# Binding a strand edge on a LuxR-family regulator

An exposed β-strand offers backbone hydrogen bonds that almost any other strand could supply, so a binder must find specificity in the greasy patches and charged side chains around it. That was the problem posed by this target, a LuxR-family two-component transcriptional regulator from Pseudacidovorax.

Target sequence: MFRLLICDDHPPIRTALRLLARQVDATSDVTETGNARDLVEVLRGRRDFDLLVLDLQLPGMSGLNVLSEVKQLRPELAVLVLSADESPQSVDAALQAGASSYLFKSASETVLFQALKDVCGRRLALPESITAKAGGRGRTVPDDGLALSARQRDVLNCLLHGMSAKQVARTLGLSEGTVKSHTVAVFRALNVSSRAQAVVEAHRRGITLGC

Starting minibinder: MRRILFLGRFRDGDDEMVRVRAEDEDGRVREYIVSRRDFDRFFRRYYESGDLDEFFDLIERAQ

Every structure and outcome here was computed, and none comes from an assay. Residues numbered up to 63 are the binder's; all higher numbers are the target's.

In the starting model, Leu5, Leu7 and Arg9 of the binder's first strand paired with the backbone of target Phe104, Tyr102 and Ser100. The first helix set Phe43, Tyr46 and Tyr47 around target Pro88, while the second strand reached Asp118. The starting design served as the initial running best.

## The polar rim and the paired strand

In trial 1, Asp38→Asn was predicted to leave binding about unchanged. The aspartate had hydrogen-bonded to target Ser175 and Thr178, whereas the amide found no steady partner. The binder shifted and also lost its Asp15–Lys180 salt bridge, suggesting that these rim contacts contributed little.

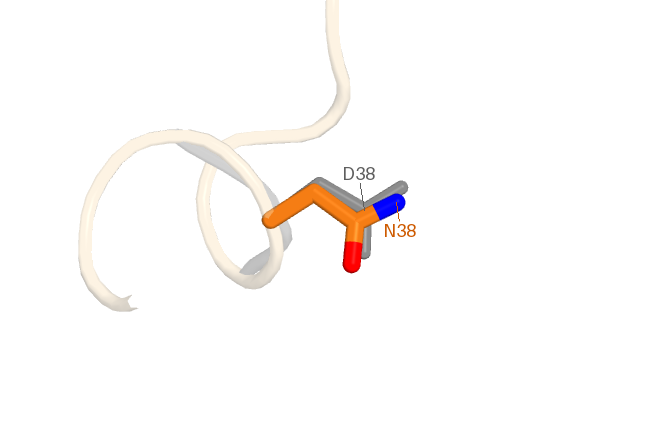
Asp38→Asn, with the old side chain gray and the new one orange; target residues, blue in these close-ups, are too distant to appear. The close-ups each come from a single predicted structure, whose polar contacts are dashed; only those that persist from model to model count as bonds in the text.

Where trial 2 made Leu7→Phe and Ser35→Val, predicted affinity slipped. Phe7 kept the backbone bond to Tyr102 and added contacts with Val91 and Phe104, while Val35 met Gly177, which the serine had only grazed. The added contacts do not explain the decline, and neither mutation can be blamed alone.

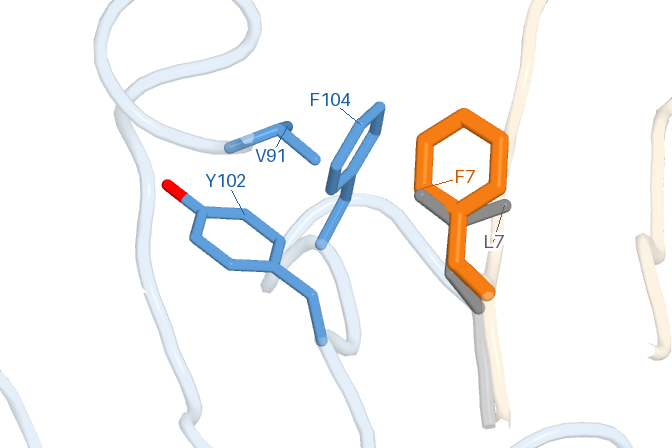
Leu7→Phe with target Val91, Tyr102 and Phe104.

For modelled binding, Arg9→Met with Asp38→Ser was roughly neutral in trial 3. Methionine, like the arginine's aliphatic stem, lay against Leu95 and kept the backbone bond to Ser100, so the charge seemed dispensable. Ser38 lost the aspartate's hydrogen bonds.

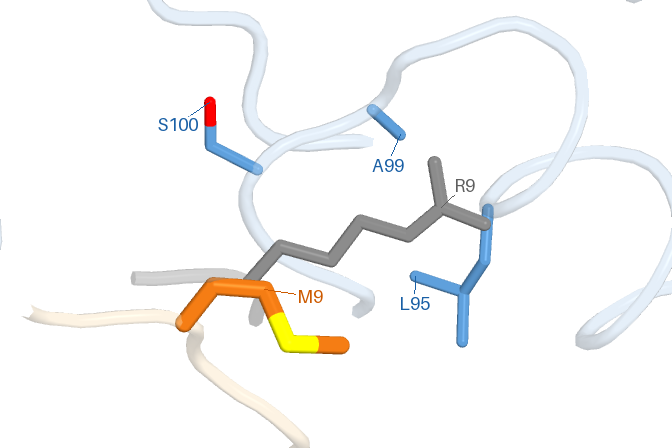
Arg9→Met with target Leu95, Ala99 and Ser100.

The computation found little effect from Asp12→Lys in trial 4. Asp12 had merely brushed Lys133, Ser181 and Val184, and the lysine had no lasting contact, which probably made the charge reversal easy to tolerate.

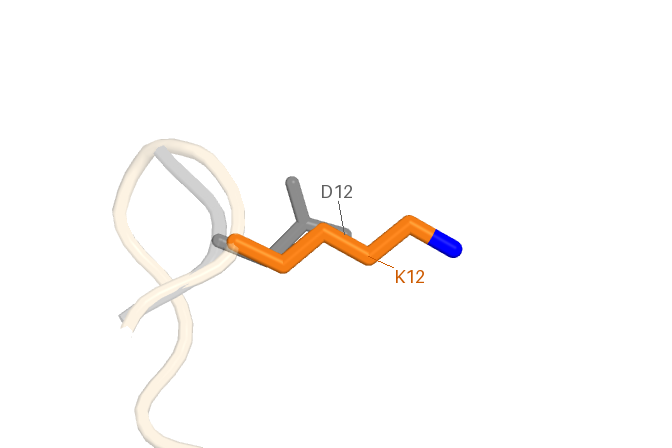
Asp12→Lys, with no target residue close enough to draw.

With Arg61→Gln in trial 5, predicted affinity was largely preserved. A backbone hydrogen bond to target Arg151 disappeared, as did the Asp15–Lys180 bridge, again at little apparent cost.

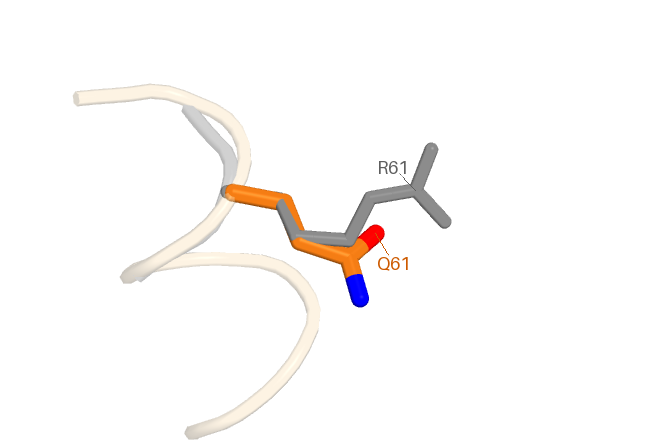
Arg61→Gln, with no target residue in range.

Ile4→Gly, in trial 6, was severely detrimental to predicted binding. Ile4 had rested against Phe104, and the variant could not be placed reliably on the target. Glycine removes that hydrophobic contact and makes a strand more flexible, and either effect could have undone the pairing.

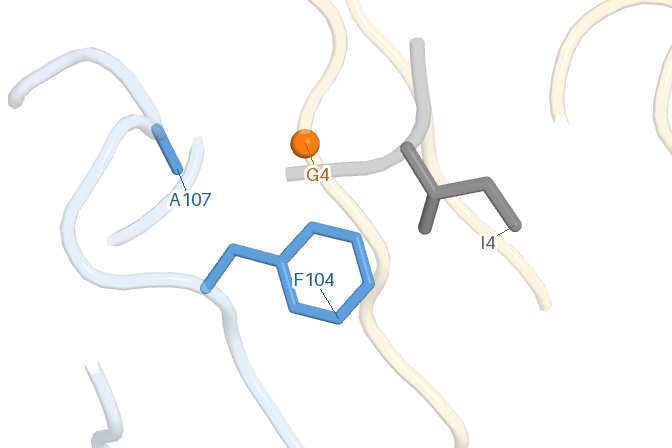
Ile4→Gly with target Phe104 and Ala107.

In trial 7, Arg11→Tyr was predicted to make little difference. The arginine had skimmed Ala132, and the tyrosine engaged nothing consistently. As the binder resettled, gains such as Phe39 against Leu95 may have offset losses such as Arg9 against the same leucine.

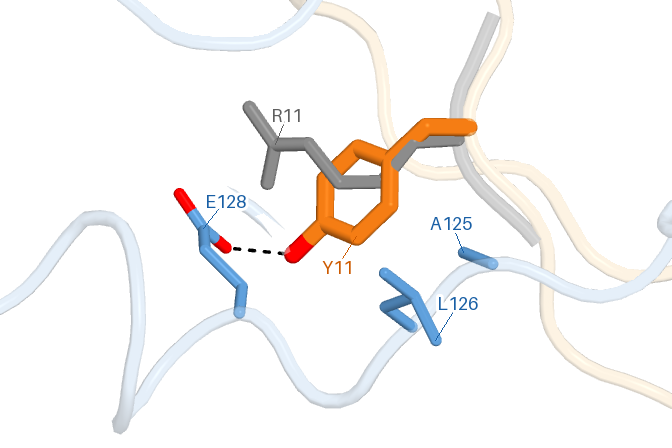
Arg11→Tyr with target Ala125, Leu126 and Glu128.

Where trial 8 combined Leu7→Phe with Phe10→Ile, predicted affinity fell sharply. No dependable bound arrangement emerged, although Phe10 had lacked a steady target contact. Phe7 had still paired with Tyr102 in trial 2, so Ile10 or the combination may have disturbed the strand.

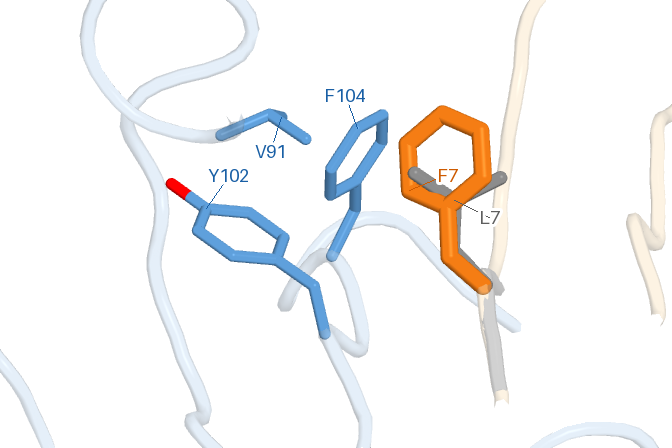
Leu7→Phe with target Val91, Tyr102 and Phe104.

## The second and third strands

Asp15→Asn with Ile33→Val was close to neutral in the trial 9 prediction. Neutralizing Asp15 reduced its salt bridge with Lys180 to a glancing contact, and the shorter Val33 no longer held against Gly135. A new hydrogen bond from Arg41 to the Gly173 backbone may have compensated.

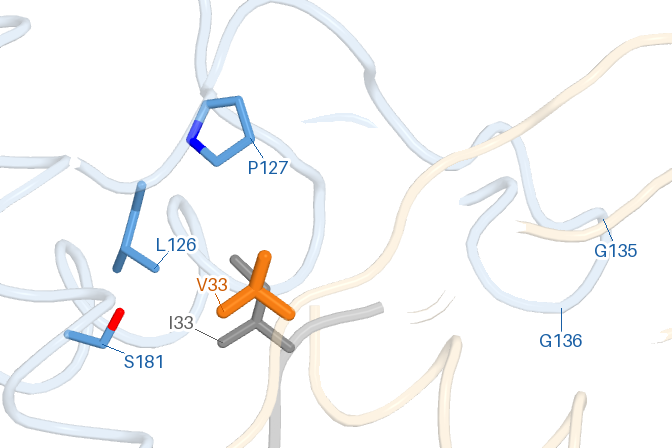
Ile33→Val with target Leu126, Pro127, Gly135, Gly136 and Ser181.

In trial 10, Met17→Ser and Ser35→Leu were predicted to leave binding much as it was. Ser17 gave up the methionine's contact with Ser181, and position 35 exchanged faint contacts around Gly177 for an equally faint one with Gly136.

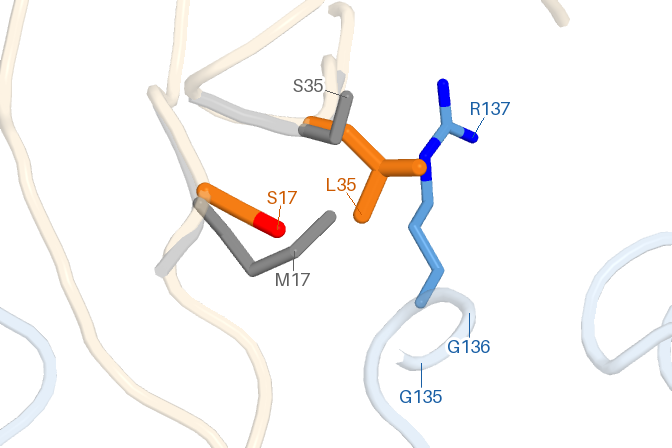
Met17→Ser and Ser35→Leu with target Gly135, Gly136 and Arg137.

With Met17→Val in trial 11, predicted affinity climbed. Valine also gave up Ser181 and had no steady partner, so the benefit was presumably indirect. The binder moved, bringing Phe10 against Asp118 and Val119, though Arg19 lost its salt bridge to Asp118 and Glu31 came close to that like charge. A β-branched residue may have suited this strand better than methionine or serine. The variant became the running best.

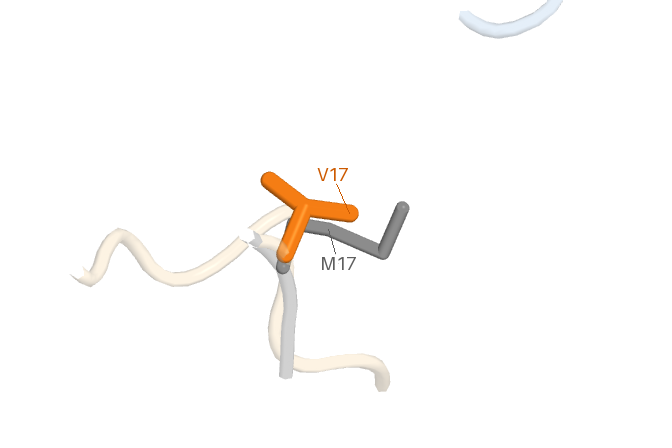
Met17→Val, with no target residue near enough to show.

For predicted binding, Gly8→His with Arg21→Tyr was beneficial in trial 12. Where glycine had hardly reached Ser100 and Ser101, histidine hydrogen-bonded to Ser101 and leaned on Val119. Tyr21 kept the arginine's contact with Gln114 and replaced its salt bridge to Asp118 with a hydrogen bond. Phe10 withdrew, Arg19 returned to Asp118, and Arg9 gained a bond to the Leu95 backbone.

Both new rings offer a polar group alongside a flat surface, which plausibly suited this mixed patch, though their contributions were not separated. Both joined Val17 in the running best.

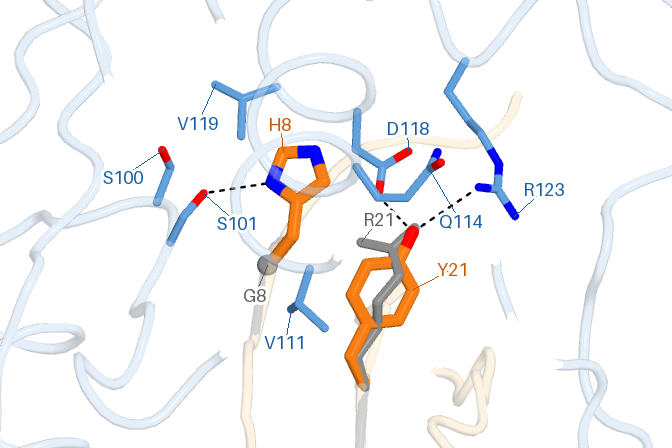
Gly8→His and Arg21→Tyr with target residues including Ser101, Gln114, Asp118 and Val119.

## The paired strand and the helix beside it

In trial 13, Leu7→Pro with Gln63→Met was predicted to weaken binding greatly. The model produced no trustworthy complex. Proline lacks the amide hydrogen used in strand pairing, making it the likelier cause at the position opposite Tyr102; Gln63 had no steady contact to lose by then.

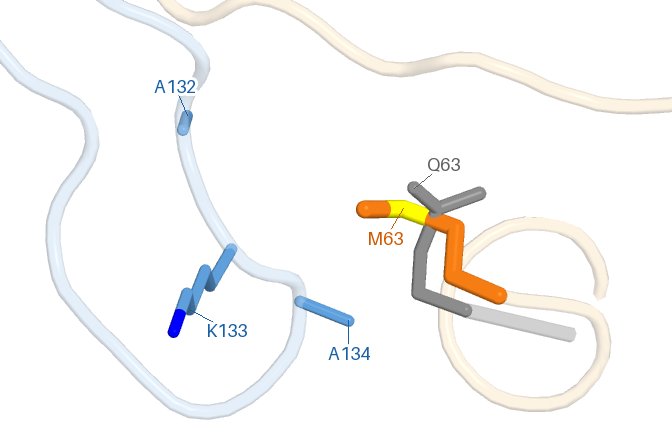
Gln63→Met with target Ala132, Lys133 and Ala134.

Where trial 14 made Arg3→Lys and Phe43→Met, modelled affinity dropped. In the running best, Arg3 had formed a salt bridge with Glu86 and a hydrogen bond with Ser106, but lysine only grazed the serine. Met43 still covered Pro88 and Val91. Losing the guanidinium's reach, the aromatic ring or both could account for the result.

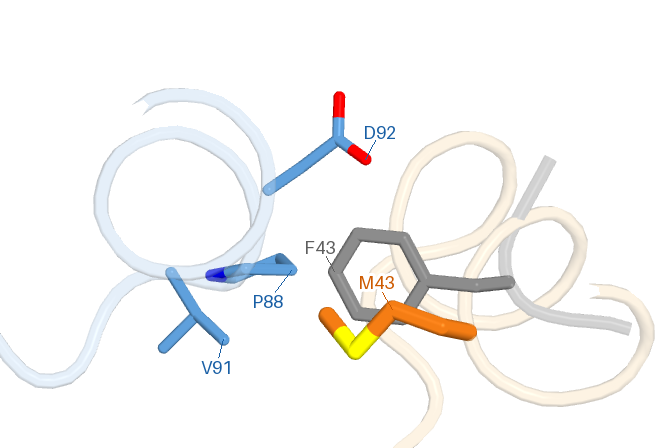
Phe43→Met with target Pro88, Val91 and Asp92.

Phe43→Arg alone, in trial 15, was strongly detrimental to predicted binding. The arginine formed a salt bridge with Asp92 but abandoned Pro88 and Val91, and Phe6 lost its contact with Ser101. An ion pair was apparently a poor exchange for covering that hydrophobic patch.

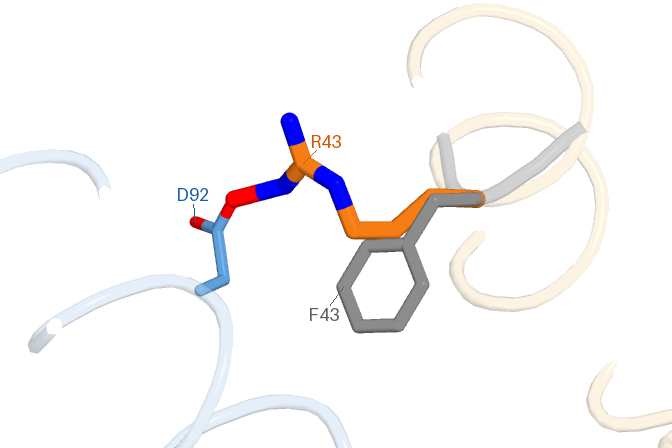
Phe43→Arg with target Asp92.

In trial 16, Val34→Ile was predicted to have little effect, and it was not kept. Neither residue engaged the target steadily, and both are β-branched and suit a strand. Phe39 came against Leu95 without evident benefit.

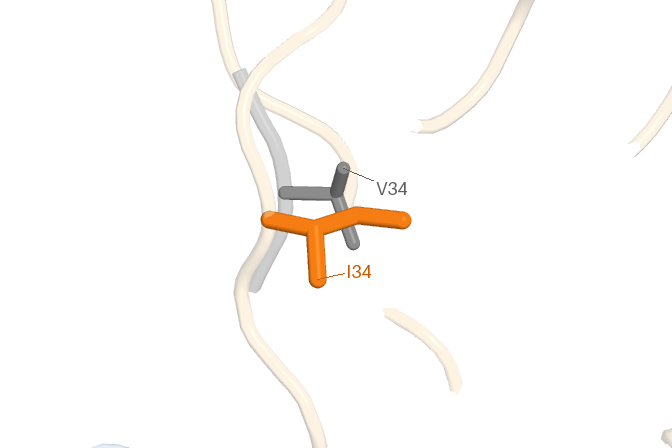
Val34→Ile, with no target residue within drawing distance.

With Leu7→Glu and Arg30→Glu in trial 17, predicted affinity plunged. Glu7 retained the backbone bond to Tyr102, and position 30, previously unengaged, met Arg137. However, Phe6 left Ser101, and Arg9 lost its bonds to the Leu95 and Ala99 backbones. A carboxylate near hydrophobic Val91 and Leu95 was a plausible cause, though it was not tested alone.

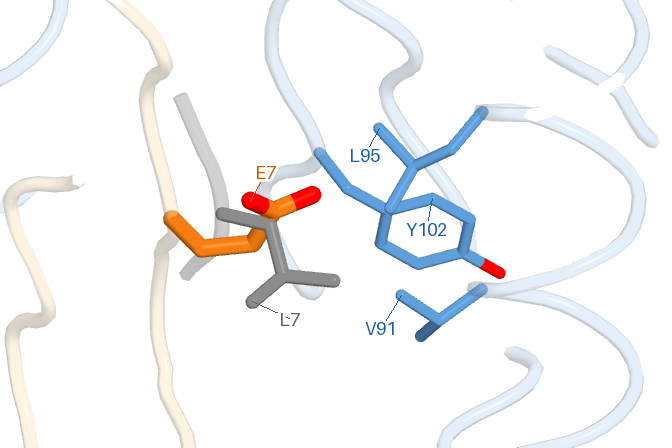
Leu7→Glu with target Val91, Leu95 and Tyr102.

For computed binding, His8→Val with Tyr47→Gln was highly detrimental in trial 18. No convincing complex remained. Valine could not supply the histidine's hydrogen bond to Ser101, and glutamine lacked the ring that had covered Pro88, Gln89 and Asp92. The damage could have come from either site or both.

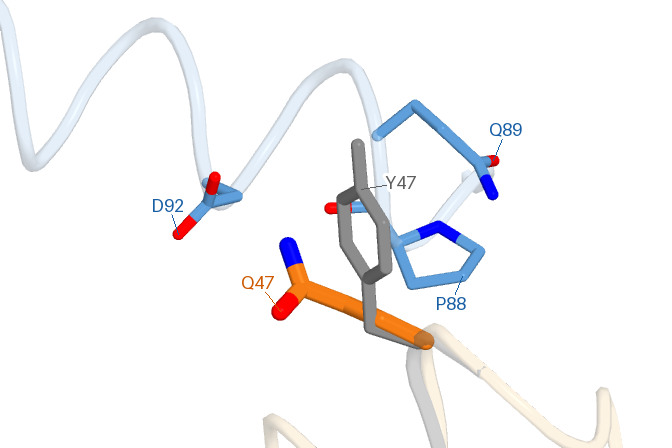
Tyr47→Gln with target Pro88, Gln89 and Asp92.

## The interface as a whole

The best design overall came from trial 12 and carried Gly8→His, Met17→Val and Arg21→Tyr. It was predicted to bind far better than the start, with a confidently modelled interface.

Final sequence: MRRILFLHRFRDGDDEVVRVYAEDEDGRVREYIVSRRDFDRFFRRYYESGDLDEFFDLIERAQ

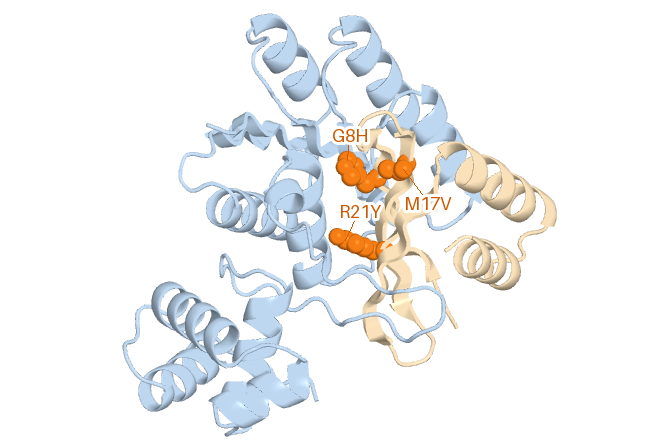
The final complex, with the target pale blue, the binder pale orange and the side chains that differ from the start as orange spheres.

The predictions favored an intact first strand paired with target residues 100 to 104. Its hydrophobic side chains carried much of the interface: Ile4 against Phe104, Leu5 against Ala107 and Val111, and Phe6 against Leu103 and Ala115. Leucine remained the preferred residue at position 7, although phenylalanine, proline and glutamate were only tried alongside other mutations.

Around that strand, the models favored arginine at position 3 for Glu86 and Ser106, and polar rings at 8 and 21 for Ser101 and Asp118, with Arg19 also pairing with Asp118. Valine at 17 seemed to help without touching the target. On the helix, aromatic residues at 43, 46 and 47 covered the patch around Pro88.

The things to avoid, by these predictions, were glycine or proline in place of the paired strand's hydrophobic residues, and charge where the binder faced Pro88 and Val91. Polar rim contacts around target residues 175 to 182 offered little, and the final design did without them.